User: Which surface does this minibinder cover on its target, an SMI1/KNR4 family protein from Ponticaulis?

Target: MSQNEKYLAQCEPASEPQIRELETTIGFNLPPAYRTFLQTVNGFAIREKYSEPFRVPAYDKDFLLNQFYALSEEHRFLDIYETRDSLLASVPNWLLPIADWSGAEPTYLLDLRPEKSGAIYAQIIDDYPYNANPPFTPEEMWPDKAPDDVSEAHLEELETYWYICEDINALLRLARVAL

Starting binder: MFKFEFNDEGNILIIRASIVPVEDEEDKRRGKRKIRVLVFLINDDGSSEDYEFFFSTRNPKFVKALKEILEELGRDKLVELAKSGKLSEALAEV

In silico complex, binder last:
């Protein structure tokens, strides 16, 4: 991997202690495919000109993705912790941000619940269609619910969450990322 | 979180904005929100600089206002303001 013009940034694989620390911090064990991704590849950023939009069969729209977050102190703009902390007010604790388009939306979110096996959603809040700023805190989004009581159906009703695929390996295939 | 980016072939400005807890009791009474802004300046070699700023606003449409101001200022001015510590001032009217 010494040469690959398509990469703006690449991180070293994450260590087992780094991954265990993440799991302790978020309060969930990582889905196995995502755990393997961090251990073998970790995050990276691909230059936009080498990234092409992809389609999900269920939708008539293009999706953009060119960077995956990382357990790394070298590339702070890819830091999983910083990205998660920025979203804590707007997502339930069972979703982990894992990827995006050059720091913009969509933001790709990993379902941490064991029974979901690492399902991936895309979040696009900036284009909320109904003449209002989208809510940015759980209190604003669901004034009658605690943040962690927000269900998948509530997220889908907001039209800002899009189911994409079953796990990170499927996401990498959709985005045509060769590891 | 609100995300915004400027991309100039290999040089990227990423701006992330999020709502954080309000600590000032007067601001709480006034219904103000505290906004944390992170700016990443990413060089063509993947190295980066980052800057953190805060501002407060009562504007219920601050995301739209923020996007409009960021687009009006443009990349070069935003870099200048971030590096000089004046970005909070520039965003005071959001």
């Amino acid at each position: 991997m010494s040469q690959n013009e398509k990469y703006l940034a690449q991180c070293e694989p994450a260590s087992e202690p780094q991954i265990r620390e993440l799991e302790t911090t978020i309060g969930f064990n990582l889905p196995p495919a995502y755990r393997t991704f961090l251990q073998t590849v970790n995050g990276f950023a691909i230059r936009e000109k080498y990234s092409e939009p992809f389609r999900v069969p269920a939708y008539d729209k293009d999706f953009l993705l060119n960077q995956f977050y990382a357990l790394s102190e070298e590339h702070r703009f890819l830091d999983i912790y910083e990205t998660r902390d920025s979203l804590l007010a707007s997502v339930p604790n069972w979703l982990l941000p894992i990827a995006d388009w050059s720091g913009a939306e969509p933001t790709y979110l990993l379902d941490l619940r064991p029974e979901k096996s690492g399902a991936i959603y895309a979040q696009i809040i900036d284009d909320y269609p109904y003449n209002a700023n989208p809510p940015f805190t759980p209190e604003e989004m669901w004034p009658d619910k605690a943040p962690d009581d927000v269900s998948e159906a509530h997220l889908e009703e907001l039209e800002t969450y899009w189911y994409i695929c079953e796990d990170i390996n499927a996401l990498l295939r959709l985005a045509r990322v060769a590891l | 979180m609100f995300k915004f980016e400027f991309n100039d072939e290999g040089n990227i400005l990423i701006i992330r904005a999020s709502i954080v807890p309000v600590e000032d009791e007067e601001d709480k009474r006034r219904g103000k929100r505290k906004i944390r802004v992170l700016v990443f300046l990413i060089n063509d070699d993947g190295s980066s600089e980052d800057y953190e700023f805060f501002f407060s606003t009562r504007n219920p449409k601050f995301v739209k206002a923020l996007k409009e101001i960021l687009e009006e200022l443009g990349r070069d001015k935003l870099v200048e303001l971030a590096k000089s510590g004046k970005l909070s001032e520039a965003l005071a009217e959001v």

Expert: The binder's strands lie across the target's helical Arg76, Phe77 and Glu82 and the loops carrying Glu48 and Ser102, while its second helix reaches target Phe136. All structures and binding effects here come from computation, not measurement.

User: Binder Ile15, in strand 2, has no lasting target contact. Does I15V make this a better binder?

Expert: Yes, it's predicted to, and this mutant becomes the incumbent, the design that further swaps build on. Val15 makes no lasting contact either. Binder Arg16 now meets target Ser86, but the cause of the gain is unclear.

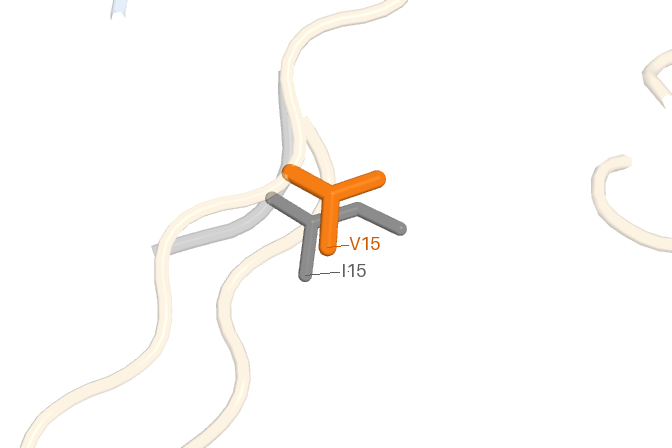
I15V is shown with the old side chain gray and the new orange; target residues, blue in close-ups, are too distant to appear. Here and below, any dashes link polar atoms that lie close in one sampled model; the text follows the consensus of the predictions, so the two can differ.

User: Binder Phe40, in strand 3, rests against target Arg76 and Phe77. Would F40D hurt binding?

Expert: Yes, it's predicted to hurt badly. No reliable binding arrangement emerges, probably because a small, charged aspartate cannot replace the ring's broad contact.

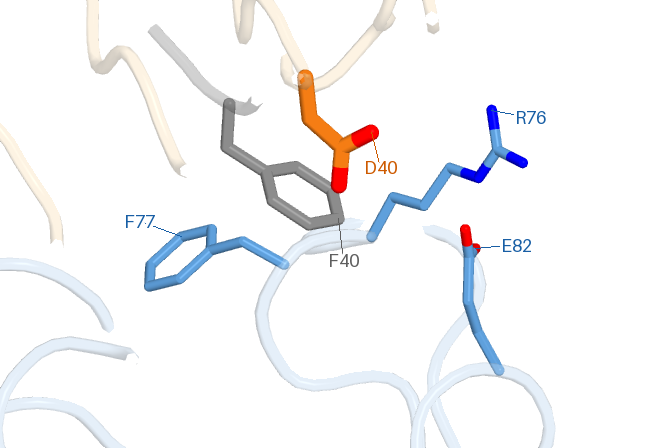
F40D is shown with target Arg76, Phe77 and Glu82.

User: Binder Glu5, in strand 1, sits near the similarly charged target Glu48, and Ile14, in strand 2, lies against target Ser102 and Gly103. Judge E5R+I14Q: does binding drop?

Expert: No, predicted binding climbs, making this the incumbent. Arg5 forms a salt bridge with Glu48. Gln14 keeps the old contacts and hydrogen-bonds to target Gln67 and the Ser102 backbone, although binder Arg16 loses target Ser86 and Asp100. Turning repulsion into attraction and satisfying polar groups could each help, but neither swap is tested alone.

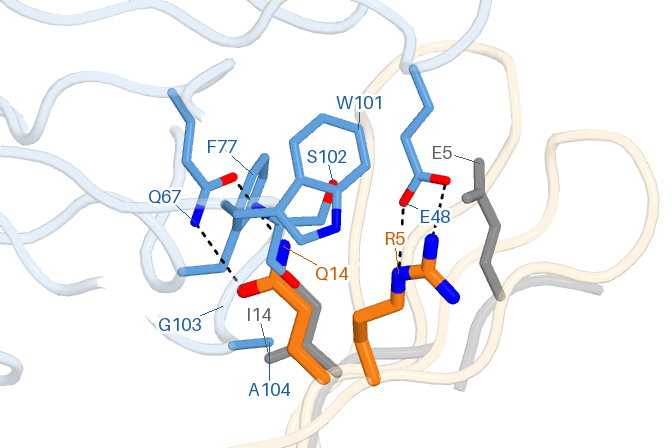
E5R+I14Q is shown with target residues including Glu48, Gln67 and Ser102.

User: Binder Arg36, in strand 3, pairs with target Glu82 but sits near the positive target Arg76. How would you classify R36K's effect on binding?

Expert: Essentially unchanged in the predictions, so the incumbent stays. Lys36 has no stable partner, but binder Arg16 takes up a salt bridge with Glu82, perhaps compensating.

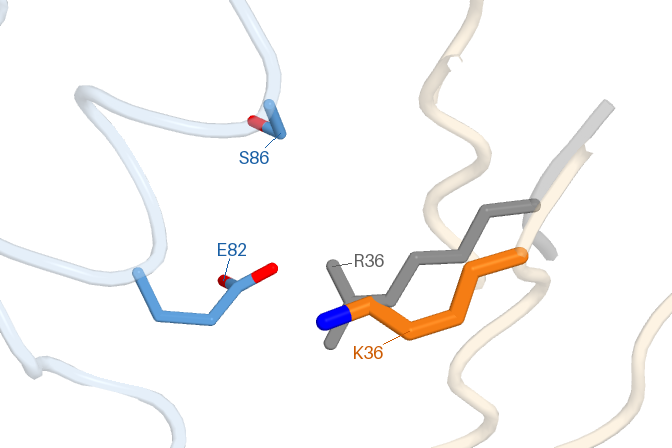
R36K is shown with target Glu82 and Ser86.

User: On that strand, binder Ile35 touches target Phe136, and Leu38 touches target Glu82. What would you anticipate from I35F+L38W?

Expert: A decline in predicted binding. Phe35 loses its contact, Trp38 stays against Glu82, and the binder shifts, breaking the hydrogen bonds from its Asn7 and Gln14 to target Glu48 and Gln67. Extra bulk at either position may be responsible.

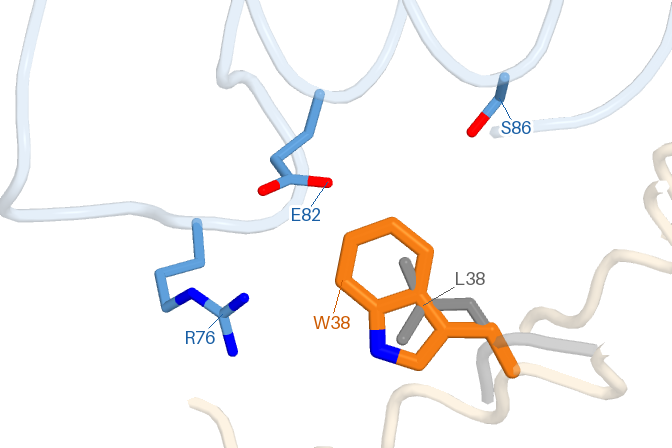
L38W is shown with target Arg76, Glu82 and Ser86.

User: Binder Ala17, in strand 2, grazes target Ser86, while Ile42, in strand 3, nestles against target Leu8 and Phe77. Does A17L+I42K make a better binder?

Expert: No, a far worse one by prediction. Leu17 finds no lasting contact, Lys42 only brushes Leu8, and the displaced binder loses hydrogen bonds to target Arg47 and Glu48. A charge on that hydrophobic patch is a plausible cause, though Leu17 may contribute.

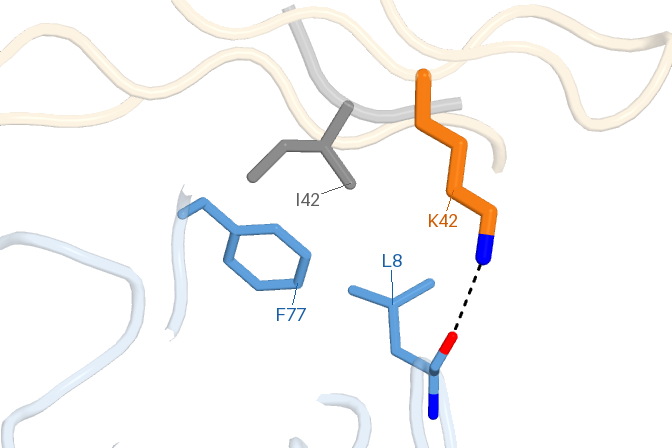
I42K is shown with target Leu8 and Phe77.

User: Binder Gln14 hydrogen-bonds to target Gln67 and Ser102, and the backbone of Gly46, in strand 4, to target His75. Would Q14Y+G46I hurt?

Expert: Yes, it's expected to hurt severely. Tyr14 keeps the Gln67 bond but not the Ser102 one, Ile46 loses His75, and the binder moves. The glycine site may lack room for a branched side chain, but these swaps aren't separated.

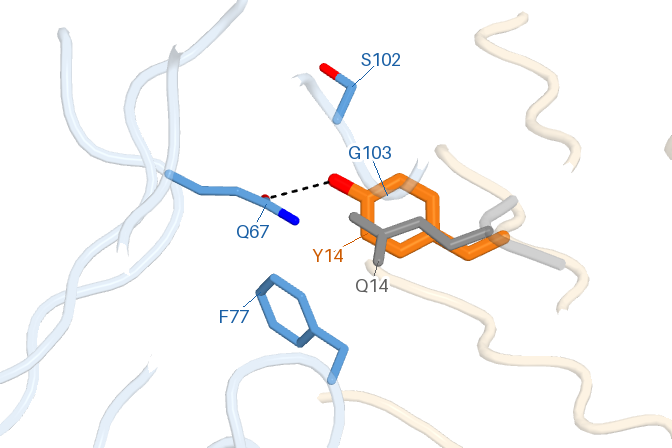
Q14Y is shown with target Gln67, Phe77, Ser102 and Gly103.

User: Binder Lys61, in helix 2, skims target Ala132 and Asn133. Judge K61L: does binding drop?

Expert: No, modelled binding holds steady, and the incumbent remains. Leu61 only grazes target Asn131, suggesting a peripheral position.

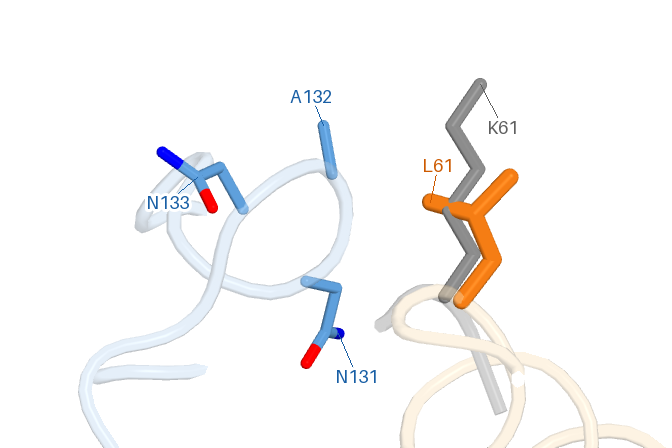
K61L is shown with target Asn131, Ala132 and Asn133.

User: Binder Gln14 bonds to target Gln67 and Ser102, and its strand neighbour Arg16 to the backbone of target Phe77. Classify the effect of Q14H+R16K.

Expert: Predicted binding is about unchanged, so neither swap is kept. His14 loses Gln67 but retains the Ser102 bond and touches Phe77, while Lys16 forms a salt bridge with target Glu82. The gains may offset the losses.

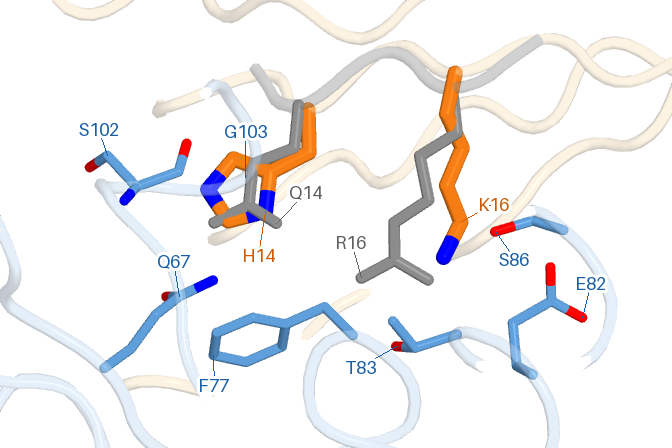
Q14H+R16K is shown with target residues including Gln67, Phe77, Glu82 and Ser102.

User: Returning to binder Phe40, against target Arg76 and Phe77, what would you expect from F40Y?

Expert: Essentially no change in computed binding, so Phe40 stays. Tyrosine keeps the same partners. Set beside the aspartate mutant, this suggests that the ring is what matters.

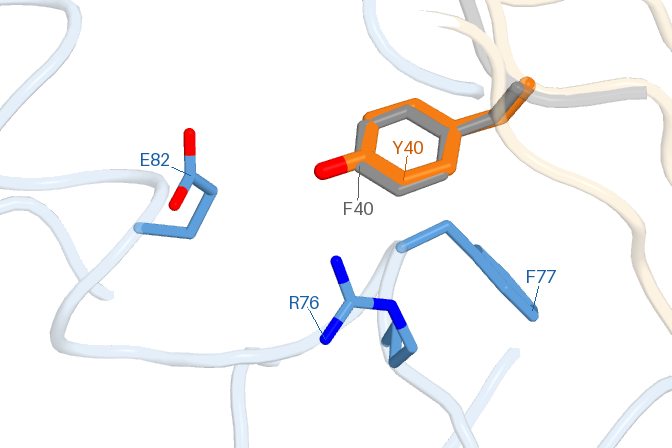
F40Y is shown with target Arg76, Phe77 and Glu82.

User: Binder Ile19, in strand 2, leans on target Phe136. Does I19Y improve the binder?

Expert: No, it's predicted to be no different and isn't kept. Tyr19 has no persistent contact, so this particular link to Phe136 seems dispensable.

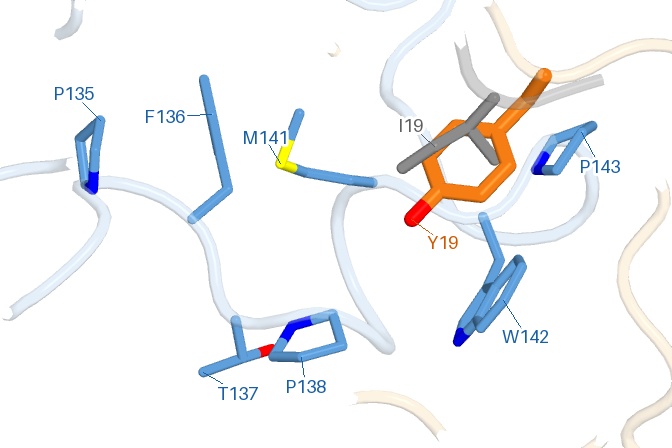
I19Y is shown with target residues including Phe136, Thr137 and Pro138.

User: Binder Arg16 hydrogen-bonds to the target's Phe77 backbone. Would R16E hurt binding?

Expert: Yes, the predicted loss is large. Glu16 bonds to target Ser86 but lies near target Glu82. The binder shifts, and its Arg5 loses the salt bridge to target Glu48. Repulsion from Glu82 is the likely trigger.

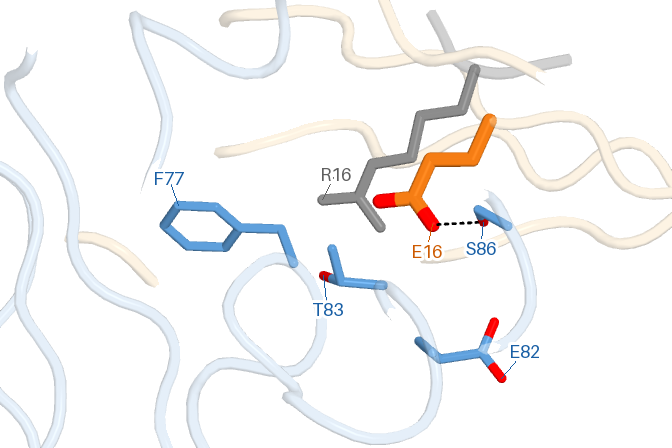
R16E is shown with target Phe77, Glu82, Thr83 and Ser86.

User: Binder Ser48, in strand 4, brushes target Phe77, and Val63, in helix 2, rests on target Phe136. Judge S48E+V63S: does binding drop?

Expert: No, it's computed to hold steady, leaving the incumbent in place. The binder's new Glu48 hydrogen-bonds to target His75 and lies against Phe77. Meanwhile the binder shifts, its Ser63 loses Phe136 and its Gly46 loses His75, so the effects may cancel.

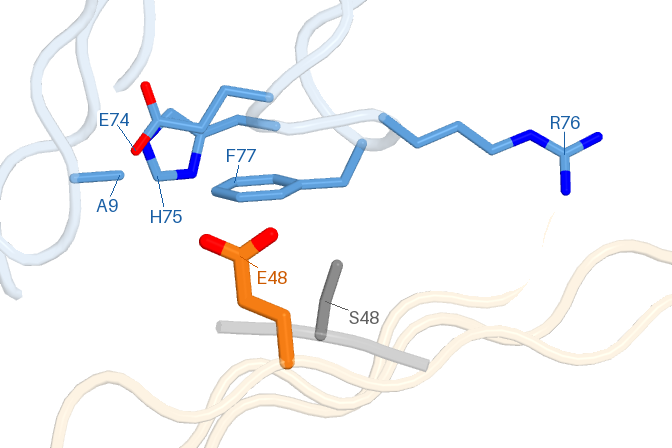
S48E is shown with target residues including His75, Arg76 and Phe77.

User: Binder Pro60, in a loop, also contacts target Phe136. How would you classify P60V?

Expert: Unchanged, near enough, in predicted binding, so proline stays. Val60 makes no lasting contact, while binder Gln14 gains target Phe77. The proline's contact appears to matter little.

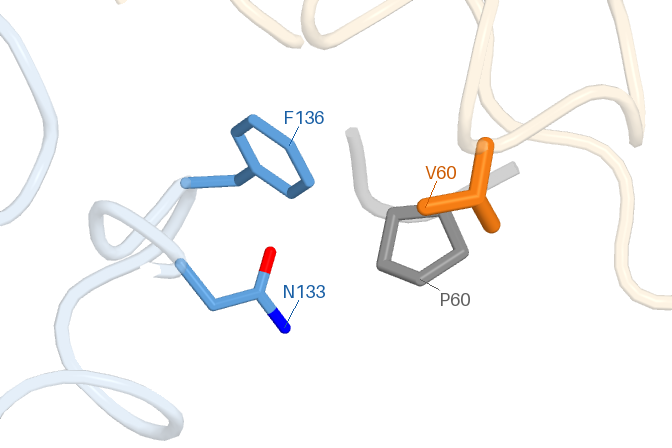
P60V is shown with target Asn133 and Phe136.

User: Given binder Arg16's bond to the target's Phe77 backbone, what would you anticipate from R16K alone?

Expert: No real change is predicted, and the incumbent stands. Lys16 hydrogen-bonds to target Thr83 instead. Since lysine is tolerated and glutamate isn't, charge probably matters more than the exact partner.

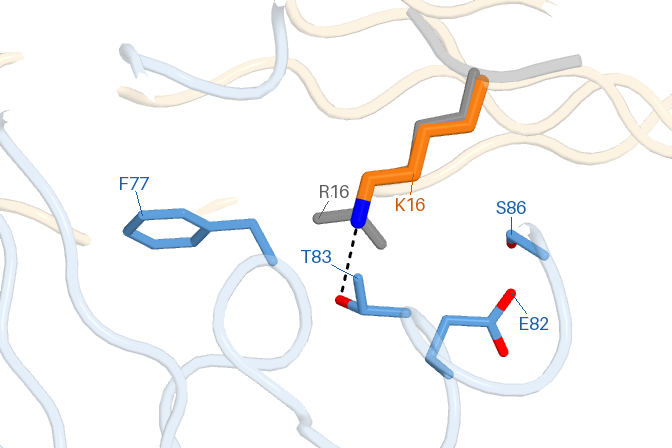
R16K is shown with target Phe77, Glu82, Thr83 and Ser86.

User: Binder Arg33, in strand 3, touches target Phe136 and forms a salt bridge with target Glu140. Does R33E make a better binder?

Expert: Yes, by prediction it does, and it becomes the incumbent. Glu33 gives up those contacts and sits near the negative target Glu139, which doesn't explain a gain. The benefit may be indirect: binder Met1 gains a backbone hydrogen bond with Phe136, binder Phe2 settles against that residue, and binder Gln14 meets target Phe77.

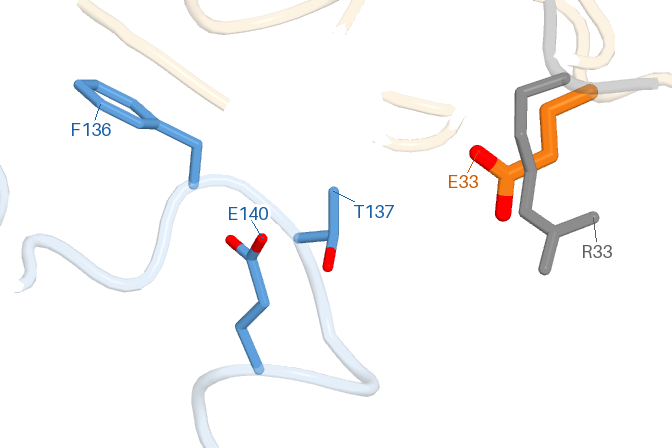
R33E is shown with target Phe136, Thr137 and Glu140.

User: Which design comes out best overall?

Expert: The one carrying I15V+E5R+I14Q+R33E. It is predicted to bind far better than the start, with a confidently modelled interface.

Its sequence: MFKFRFNDEGNILQVRASIVPVEDEEDKRRGKEKIRVLVFLINDDGSSEDYEFFFSTRNPKFVKALKEILEELGRDKLVELAKSGKLSEALAEV

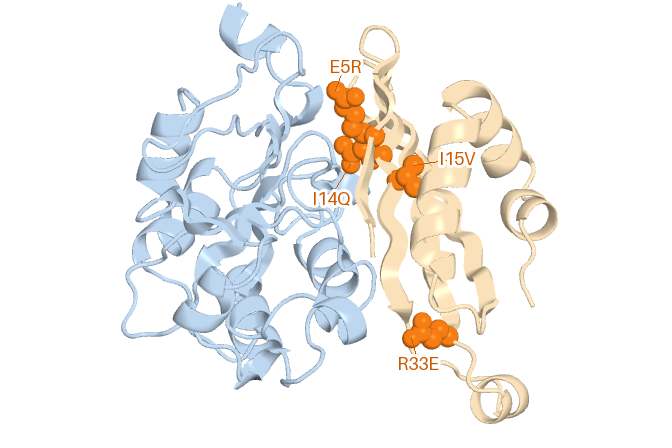
The final complex is shown with the target pale blue, the binder pale orange and the changed side chains as orange spheres.

User: What does this target want from a binder?

Expert: The predictions favor an aromatic ring at binder position 40, against target Arg76 and Phe77, and a positive side chain at 16, near target Glu82. Judging from paired swaps, they also favor a hydrophobic residue at 42, glycine at 46, arginine at 5 facing target Glu48, and a hydrogen bonder such as glutamine at 14. Binder Lys3, Asp44 and Asp50 form salt bridges with target Asp100, Arg47 and Arg76 respectively, though no swap tests them.

Binder Val15 and Glu33 are favored for less obvious reasons, while positions 19, 36, 60 and 61 tolerate the swaps tried. The predictions argue most clearly against acidic residues at 16 or 40 and, more tentatively, against lysine at 42 or added bulk at 35, 38 or 46.